Interviewer: What is the target?

Designer: A bacterial G domain-containing protein, or possibly one domain of it. The site is an exposed strand flanked by helices and loops. A structure prediction model supplies every structure and outcome here; none is measured.

Interviewer: The target sequence is: MNDRLFVAVIGERNAGKSTTWNTLFGRTVNTGKKPRMLDISSAGAVEIRLISGSNEERDRNLADVLAPRSLEVFVISGSNEEKKRYAQKVLENVECRIVLCSVQYVEEAFERTWDYIFSEGFSIYAQWLNPGHNGRETWDQLGLVDRLLANGAVVSIRDGRKSDAILHSRVEEIRQYVHGWASPRGLIR

The starting minibinder, 67 residues long, is: MSELFFVFRKGNRPIYVYLGALSRESAFRLMRRSFPGHAREIRRLLDDPSASYTSPDGDVEFYAERR

This is the structural model for those sequences.
């Protein structure tokens, strides 16, 4: 299966991009060289316990399942623009179907990230943090929304200011989108 | 508890804009750029969330929903 999902959180430096991933995973997450397991549903964990009627059955079910309702994802937490790297190089040996990526709102991000993602035909979910962390609103002088729509993306413009409720709401949007994309593709474990 | 979302669709691709996140002026400027020729319909929806719009060919649809 060759289709892949690119989940982007877009914003200025310190706009809450890494906070997004840390909140999604419930711990600090850095760009790794290996895929990570993302917990995409407490319902998956509840379902496993509901079907396990005895301790022996529960042990057997856990032995048959490597993790409760989870997904294999690859995380690019520090943006390619900040790290002076290219998405093509970072992803060249990555076989993971789902990529979670911080992307800076700068023109350089087209060369370093978007051009490769567009050319490879990824399905795209893009969460743009606008207003950013400091409450500043930005209009799309780069034309990024046009480029995203032309490449089949779903675009969500969310509030990037610090608030536990706002953060939780937009992180859960990501979790639900990833679940909805992965479920019909048989990727949930 | 519900949040008001504006949906601006072209083909099968929606843009979700949360009213509380952006001012009406910023949302208008963003959406006008992505939907040239629809400035009036964008402004109408931002001013009145019940003023949905569907283009004659169905390729463009603007509406608001609560979540």
């Amino acid at each position: 299966m060759n289709d892949r999902l690119f989940v982007a959180v877009i914003g200025e430096r310190n706009a809450g991009k890494s906070t997004t991933w840390n909140t999604l995973f419930g711990r600090t997450v850095n760009t790794g060289k290996k895929p990570r397991m993302l917990d995409i549903s407490s319902a998956g964990a509840v379902e496993i316990r509901l079907i396990s009627g005895s301790n022996e059955e529960r042990d057997r079910n856990l032995a048959d399942v490597l993790a409760p309702r989870s997904l294999e994802v690859f995380v690019i937490s520090g943006s390619n623009e900040e790290k002076k790297r290219y998405a093509q190089k970072v992803l060249e040996n990555v076989e993971c179907r789902i990529v979670l990526c911080s992307v800076q709102y700068v023109e350089e991000a087209f060369e370093r990230t978007w051009d490769y993602i567009f050319s490879e035909g990824f399905s795209i979910y893009a969460q743009w943090l606008n207003p950013g962390h400091n409450g500043r609103e930005t209009w799309d002088q780069l034309g990024l929304v046009d480029r995203l729509l032309a490449n089949g993306a779903v675009v969500s413009i969310r509030d990037g200011r610090k608030s536990d409720a706002i953060l939780h709401s937009r992180v859960e949007e990501i979790r639900q989108y990833v679940h909805g994309w992965a479920s019909p593709r048989g990727l949930i474990r | 508890m519900s949040e008001l979302f504006f949906v601006f669709r072209k083909g099968n691709r929606p843009i979700y804009v949360y009213l509380g996140a952006l001012s009406r002026e910023s949302a208008f400027r963003l959406m006008r750029r992505s939907f040239p020729g629809h400035a009036r319909e964008i402004r109408r929806l931002l001013d009145d969330p019940s003023a949905s719009y569907t283009s004659p060919d169905g390729d463009v649809e603007f509406y608001a929903e609560r979540r």

How do they meet?

Designer: The binder's second strand pairs with the backbone of target V155 and I157, while its following loop and helix cover target E137, W139 and D140. Edited positions always belong to the binder, and the residues they touch to the target. Each trial is compared with the parent sequence, the best design so far.

Interviewer: We begin with Y to W at position 16 and A to K at position 21. Y16, on the pairing strand, rests against V154 and S156; loop residue A21 touches D159. What happens to the bound state?

Designer: It is predicted to be greatly destabilised, with no reliable pose. Either larger side chain might crowd the interface.

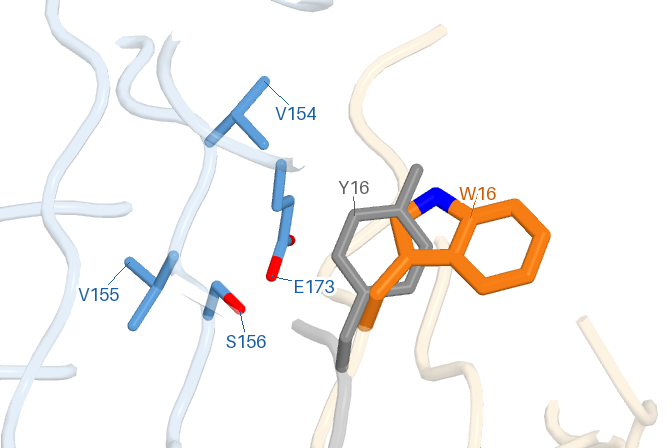
Y to W at position 16, overlaid on the parent pose near target V154 and S156, with the old side chain gray, the new orange and target residues blue. Each close-up shows one of several predicted models, with close polar atoms joined by dashes; the text goes by what most predictions agree on, which may be fewer bonds.

Interviewer: Next come Y to W at position 18, on the pairing strand, plus R to V at position 29 and S to D at position 34, in the helix. The originals contact R158, W139 and D146, respectively. The expected effect?

Designer: Binding is expected to diminish sharply, and placement is uncertain. Aspartate may repel target D146 where serine offers a hydrogen bond.

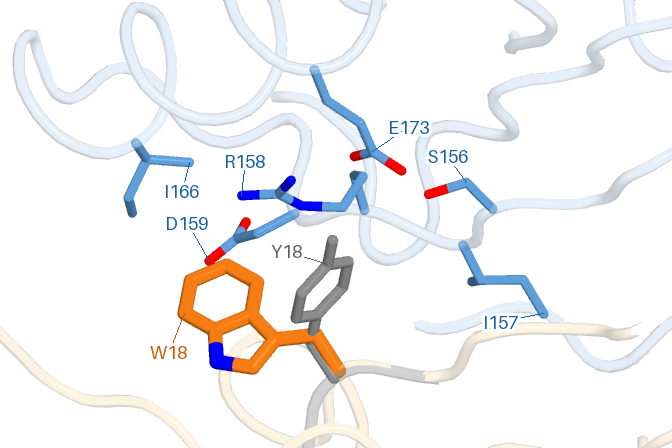
Y to W at position 18, overlaid on the parent pose near target R158 and E173.

Interviewer: How does binding strength respond to Y to V at position 16 and G to W at position 20? Y16 lies against V154 and S156; G20's loop backbone hydrogen-bonds to R161.

Designer: Predicted strength decreases greatly, leaving no trustworthy pose. The loop may need glycine's flexibility, or valine may cover too little surface.

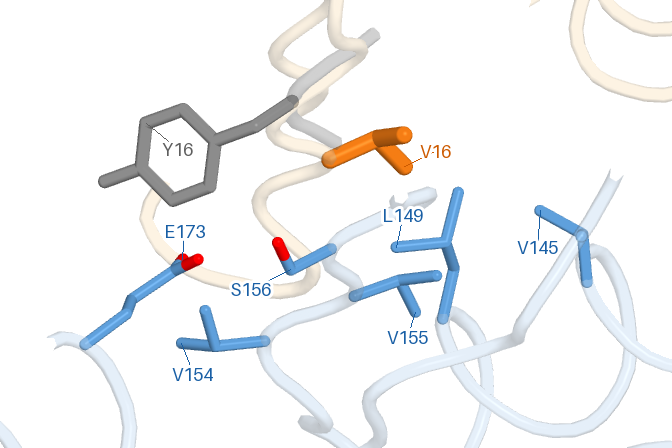
Y to V at position 16, overlaid on the parent pose near target V154 and S156.

Interviewer: Take Y to R at position 16, Y to D at position 18 and A to V at position 64. The tyrosines cover V154, S156 and R158; third-strand A64 has no lasting contact. Tighter or looser?

Designer: Much looser in the prediction, with no settled arrangement. Losing both rings plausibly strips packing from the paired strands.

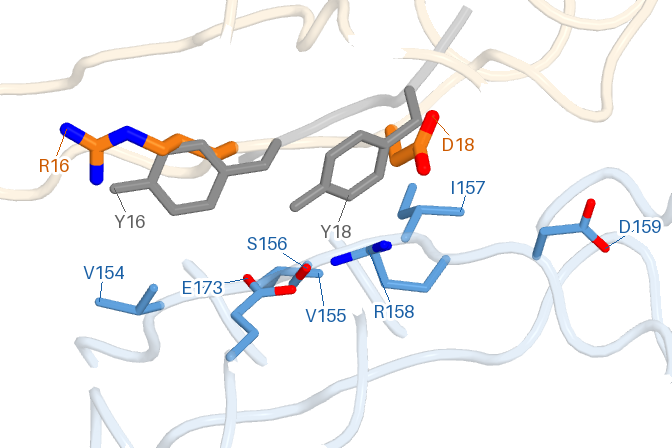
Y to R at position 16 and Y to D at position 18, overlaid on the parent pose along target V154 to D159.

Interviewer: Suppose the parent sequence acquires I to W at position 15 and A to M at position 21. I15 nestles against L149, V155 and I157; A21 meets D159. Which way does binding move?

Designer: Steeply downward, the model predicts, without a clear pose. Tryptophan may be too bulky for that hydrophobic patch.

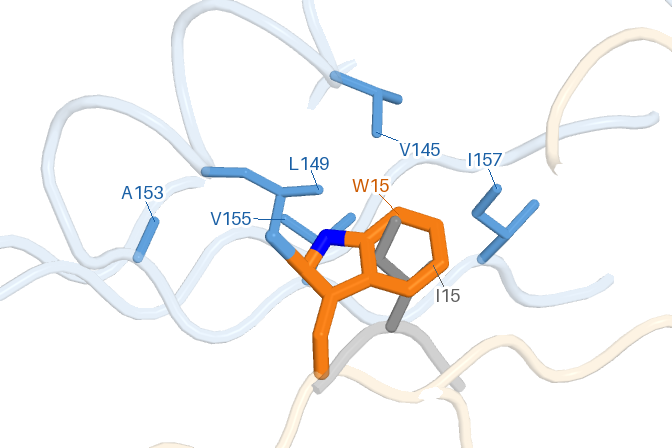
I to W at position 15, beside target L149, V155 and I157.

Interviewer: Consider E to L at position 3, R to K at position 13 and I to V at position 15. First-strand E3 forms a salt bridge with R158, second-strand R13 hydrogen-bonds to G152's backbone, and I15 covers that patch. How does the bound state fare?

Designer: It is modelled as strongly destabilised, with no dependable placement. Leucine cannot keep the salt bridge, which is one possible cause.

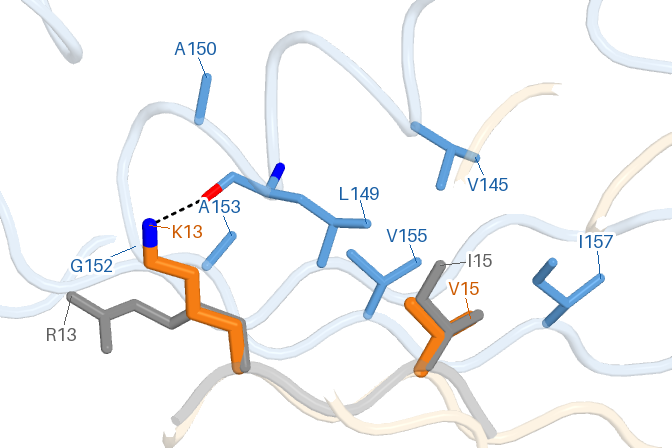
R to K at position 13 and I to V at position 15, near target L149, G152 and I157.

Interviewer: What should we expect from A to L at position 21 and R to K at position 67? A21 touches D159; R67, ending the third strand, pairs with E173 near the like-charged R158.

Designer: Greatly diminished predicted binding and an unresolved pose. Leucine might crowd the loop, or lysine reach E173 less well.

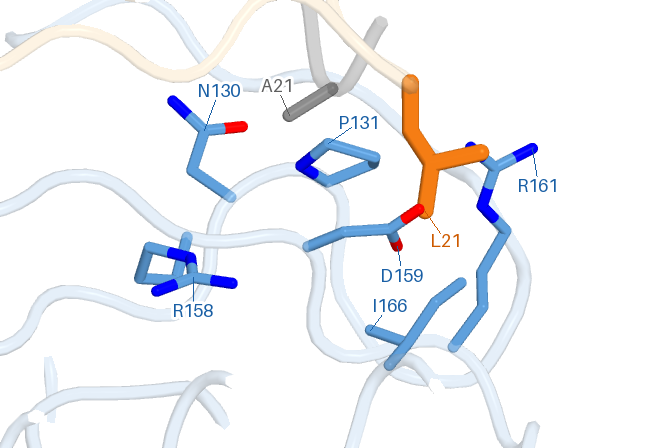
A to L at position 21, overlaid on the parent pose near target R158, D159 and R161.

Interviewer: Now P to I at position 14 and S to L at position 34. P14 touches V154 and pairs with V155's backbone; S34 hydrogen-bonds to D146. What is the impact on strength?

Designer: Predicted strength increases greatly, and both edits enter the parent sequence. I14 keeps the backbone pairing, L34 settles against V145, D146 and L149, and binder R33 gains a salt bridge with D140, though binder R13, I15 and S26 lose some packing. Leucine probably buries hydrophobic helix surface, while isoleucine suits strands better than proline. Neither edit can take sole credit.

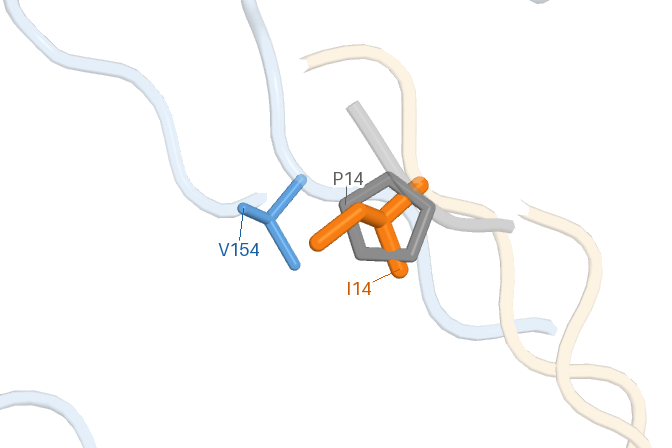
P to I at position 14, beside target V154.

Interviewer: Then R to K at position 13 and R to D at position 67. R13 now grazes L149; R67 still pairs with E173 near R158. Tighter or looser?

Designer: Neither; predicted binding is similar, so the parent sequence stays. K13 rests on L149, while D67 only brushes R158 and S169. Relieving repulsion may offset the lost salt bridge.

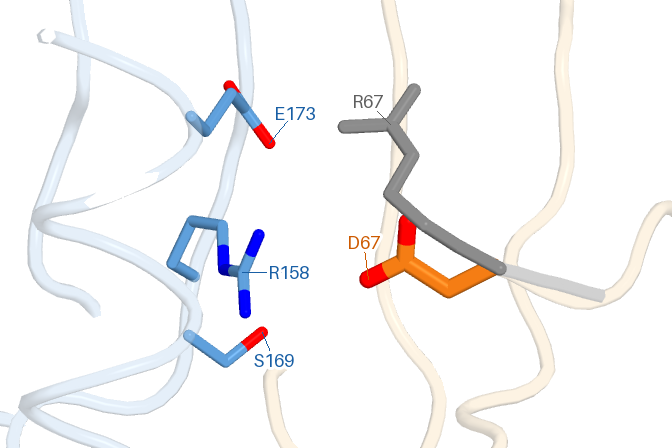
R to D at position 67, near target R158, S169 and E173.

Interviewer: Imagine I to V at position 15, Y to L at position 16 and L to P at position 19. I15 touches V155 and I157, Y16 touches V154 and S156, and loop residue L19 has no consistent partner. Where does binding go?

Designer: Upward in the prediction, and all three edits carry forward. V15 meets L149 and I157; L16 meets target L50 and S156 and keeps its backbone pairing. Binder Y18 and A21 lose contacts with I157. Leucine's hydrophobic reach may help, or P19, still without a regular contact, may stiffen the loop.

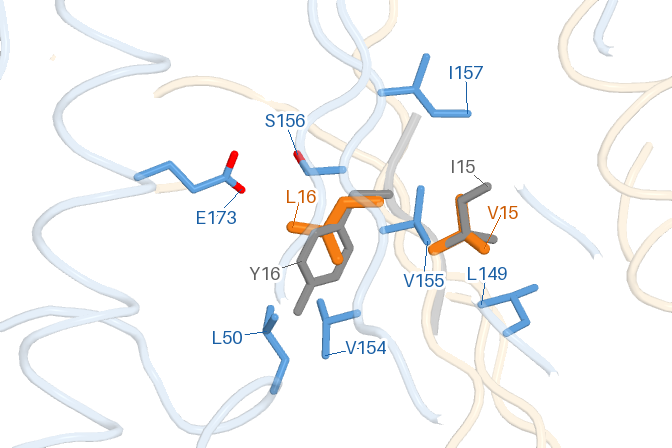
Y to L at position 16 and I to V at position 15, near target L50, L149, S156 and I157.

Interviewer: How do R to L at position 13 and Y to R at position 63 affect the bound state? R13 leans on L149; third-strand Y63 skims target R49 and L50.

Designer: It is predicted to be heavily destabilised. L13 still touches L149, but R63 finds no stable partner, and binder A21, L22 and R33 lose contacts. Repulsion from target R49 might contribute.

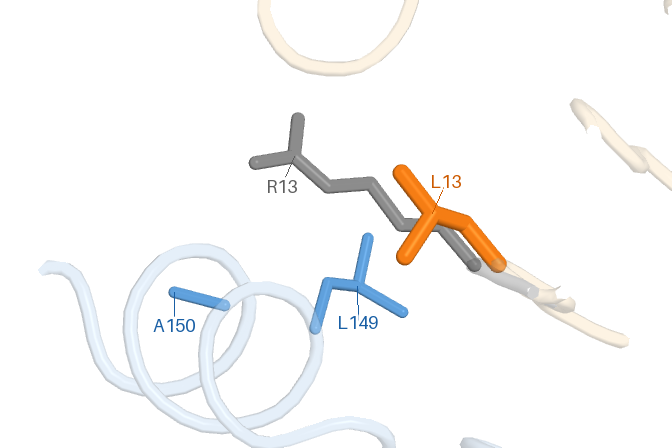
R to L at position 13, beside target L149 and A150.

Interviewer: And E to M at position 3 with L to F at position 16? E3 bonds with R158 and S169; L16 sits against target L50 and S156.

Designer: Binding is expected to diminish greatly. The pose shifts, M3 disengages, and F16 retains only backbone pairing with V155. Lost charge and a poorly fitting ring could both matter.

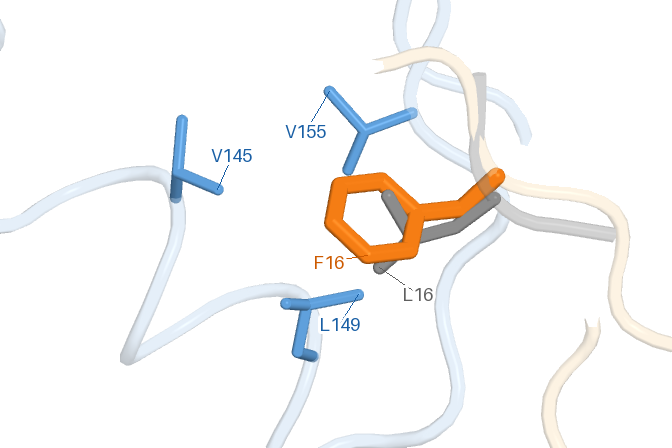
L to F at position 16, with the old binder overlaid on the new pose near target V145, L149 and V155.

Interviewer: What do Y to E at position 18 and L to K at position 22 do to strength? Y18 lies on R158 and hydrogen-bonds to it and E173; loop residue L22 touches N130, E137 and I157.

Designer: Computed strength falls sharply, and no convincing pose emerges. Charged replacements probably sacrifice packing, and glutamate may repel target E173.

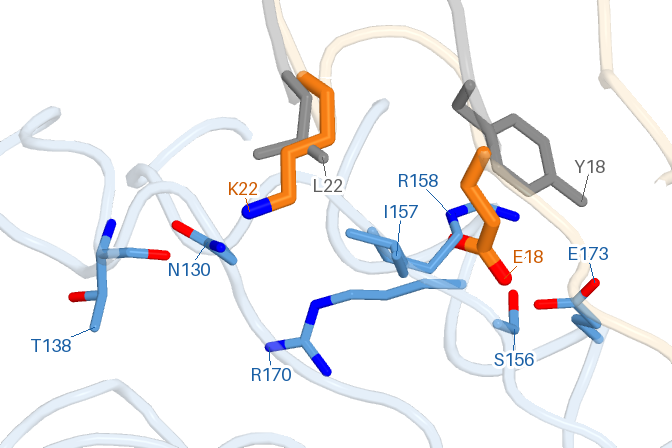
Y to E at position 18 and L to K at position 22, overlaid on the parent pose near target N130, I157, R158 and E173.

Interviewer: Try E to A at position 3 and S to V at position 26. E3 engages R158 and S169; helix residue S26 hydrogen-bonds to E137. Tighter or looser?

Designer: Far looser, as modelled. A3 loses its partners, and V26 touches E137 without hydrogen bonding. Binder Y18 regains backbone pairing, but binder L22 loses E137 and R67 its salt bridge. The missing polar bonds are a likely cause.

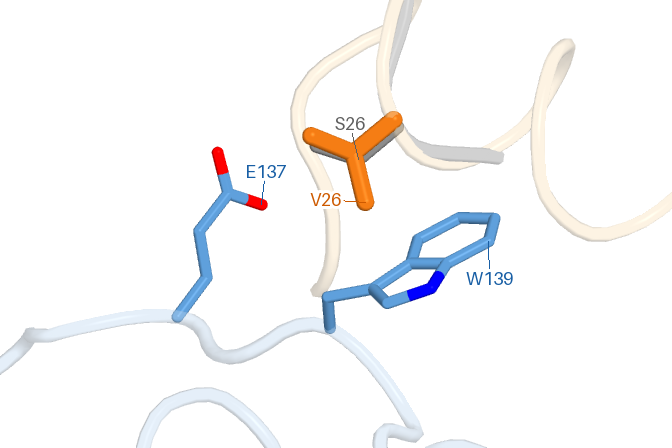
S to V at position 26, beside target E137 and W139.

Interviewer: With Y to N at position 18 and R to Y at position 29, which way does binding move? Y18 holds R158 and E173; R29 lies on W139.

Designer: Downward, the model suggests. N18 pairs with I157's backbone and Y29 keeps W139. Binder F5 and A21 gain packing, but R67 loses its salt bridge. Asparagine seems too short to replace tyrosine's bonds.

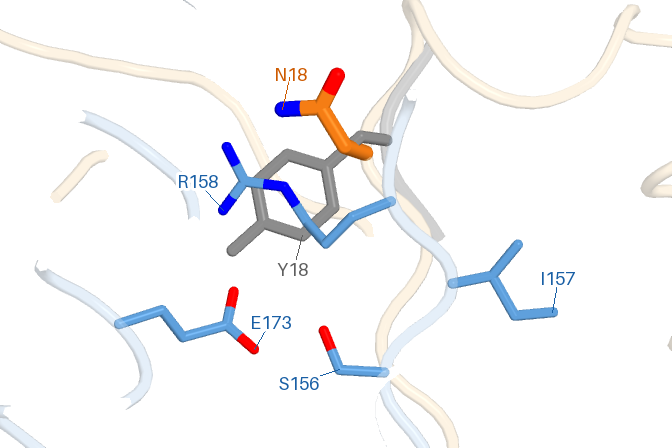
Y to N at position 18, near target I157, R158 and E173.

Interviewer: Consider V to A at position 15, R to A at position 29 and L to Y at position 30. V15 touches L149 and I157; both helix residues touch W139. What becomes of the bound state?

Designer: It is predicted to be severely destabilised. A15 merely grazes V155, while A29 keeps W139. Y30 contacts W128, W139 and D140 and hydrogen-bonds to the backbone of T138 and D140, but binder R33 loses its bonds to D140. That loss and thinner strand packing may outweigh the gains.

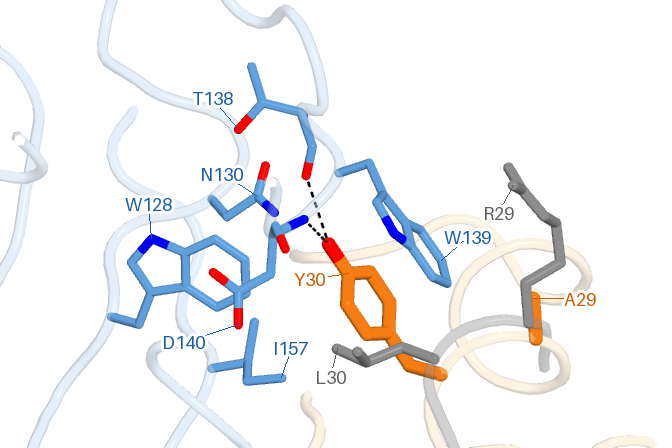
L to Y at position 30 and R to A at position 29, near target W128, W139 and D140.

Interviewer: Which design is best overall?

Designer: The one carrying I14, V15, L16, P19 and L34, with a confident interface and far better predicted binding than the start: MSELFFVFRKGNRIVLVYPGALSRESAFRLMRRLFPGHAREIRRLLDDPSASYTSPDGDVEFYAERR

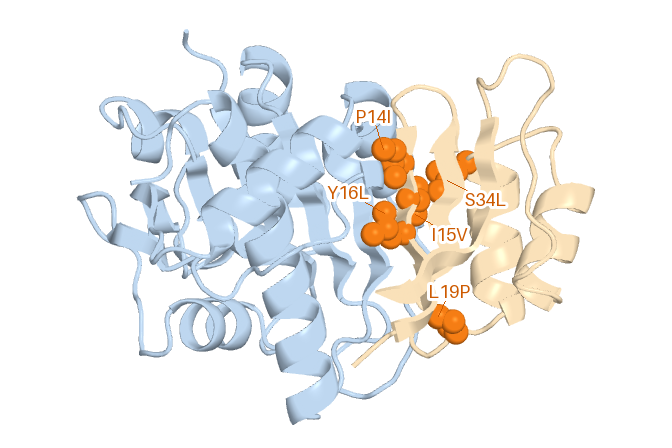
The final complex, with the target pale blue, the binder pale orange and side chains that differ from the start as orange spheres.

Interviewer: What does this target want from a binder?

Designer: The predictions favor medium-sized aliphatic side chains at binder positions 14 to 16, on a strand paired with target V155 and I157, and leucine at 34 against target V145 and L149. Around that core, they favor binder E3 and Y18 facing target R158, a small hydrogen-bonding S26 beside target E137, hydrophobic L22 and L30, and positive R33 near target D140 and D146.

They disfavor designs that remove the charge at 3, replace tyrosine at 18, enlarge 20 or 21, or put tryptophan or alanine at 15, tryptophan or phenylalanine at 16, or aspartate at 34. Every trial combines edits, so each single-position preference remains an inference.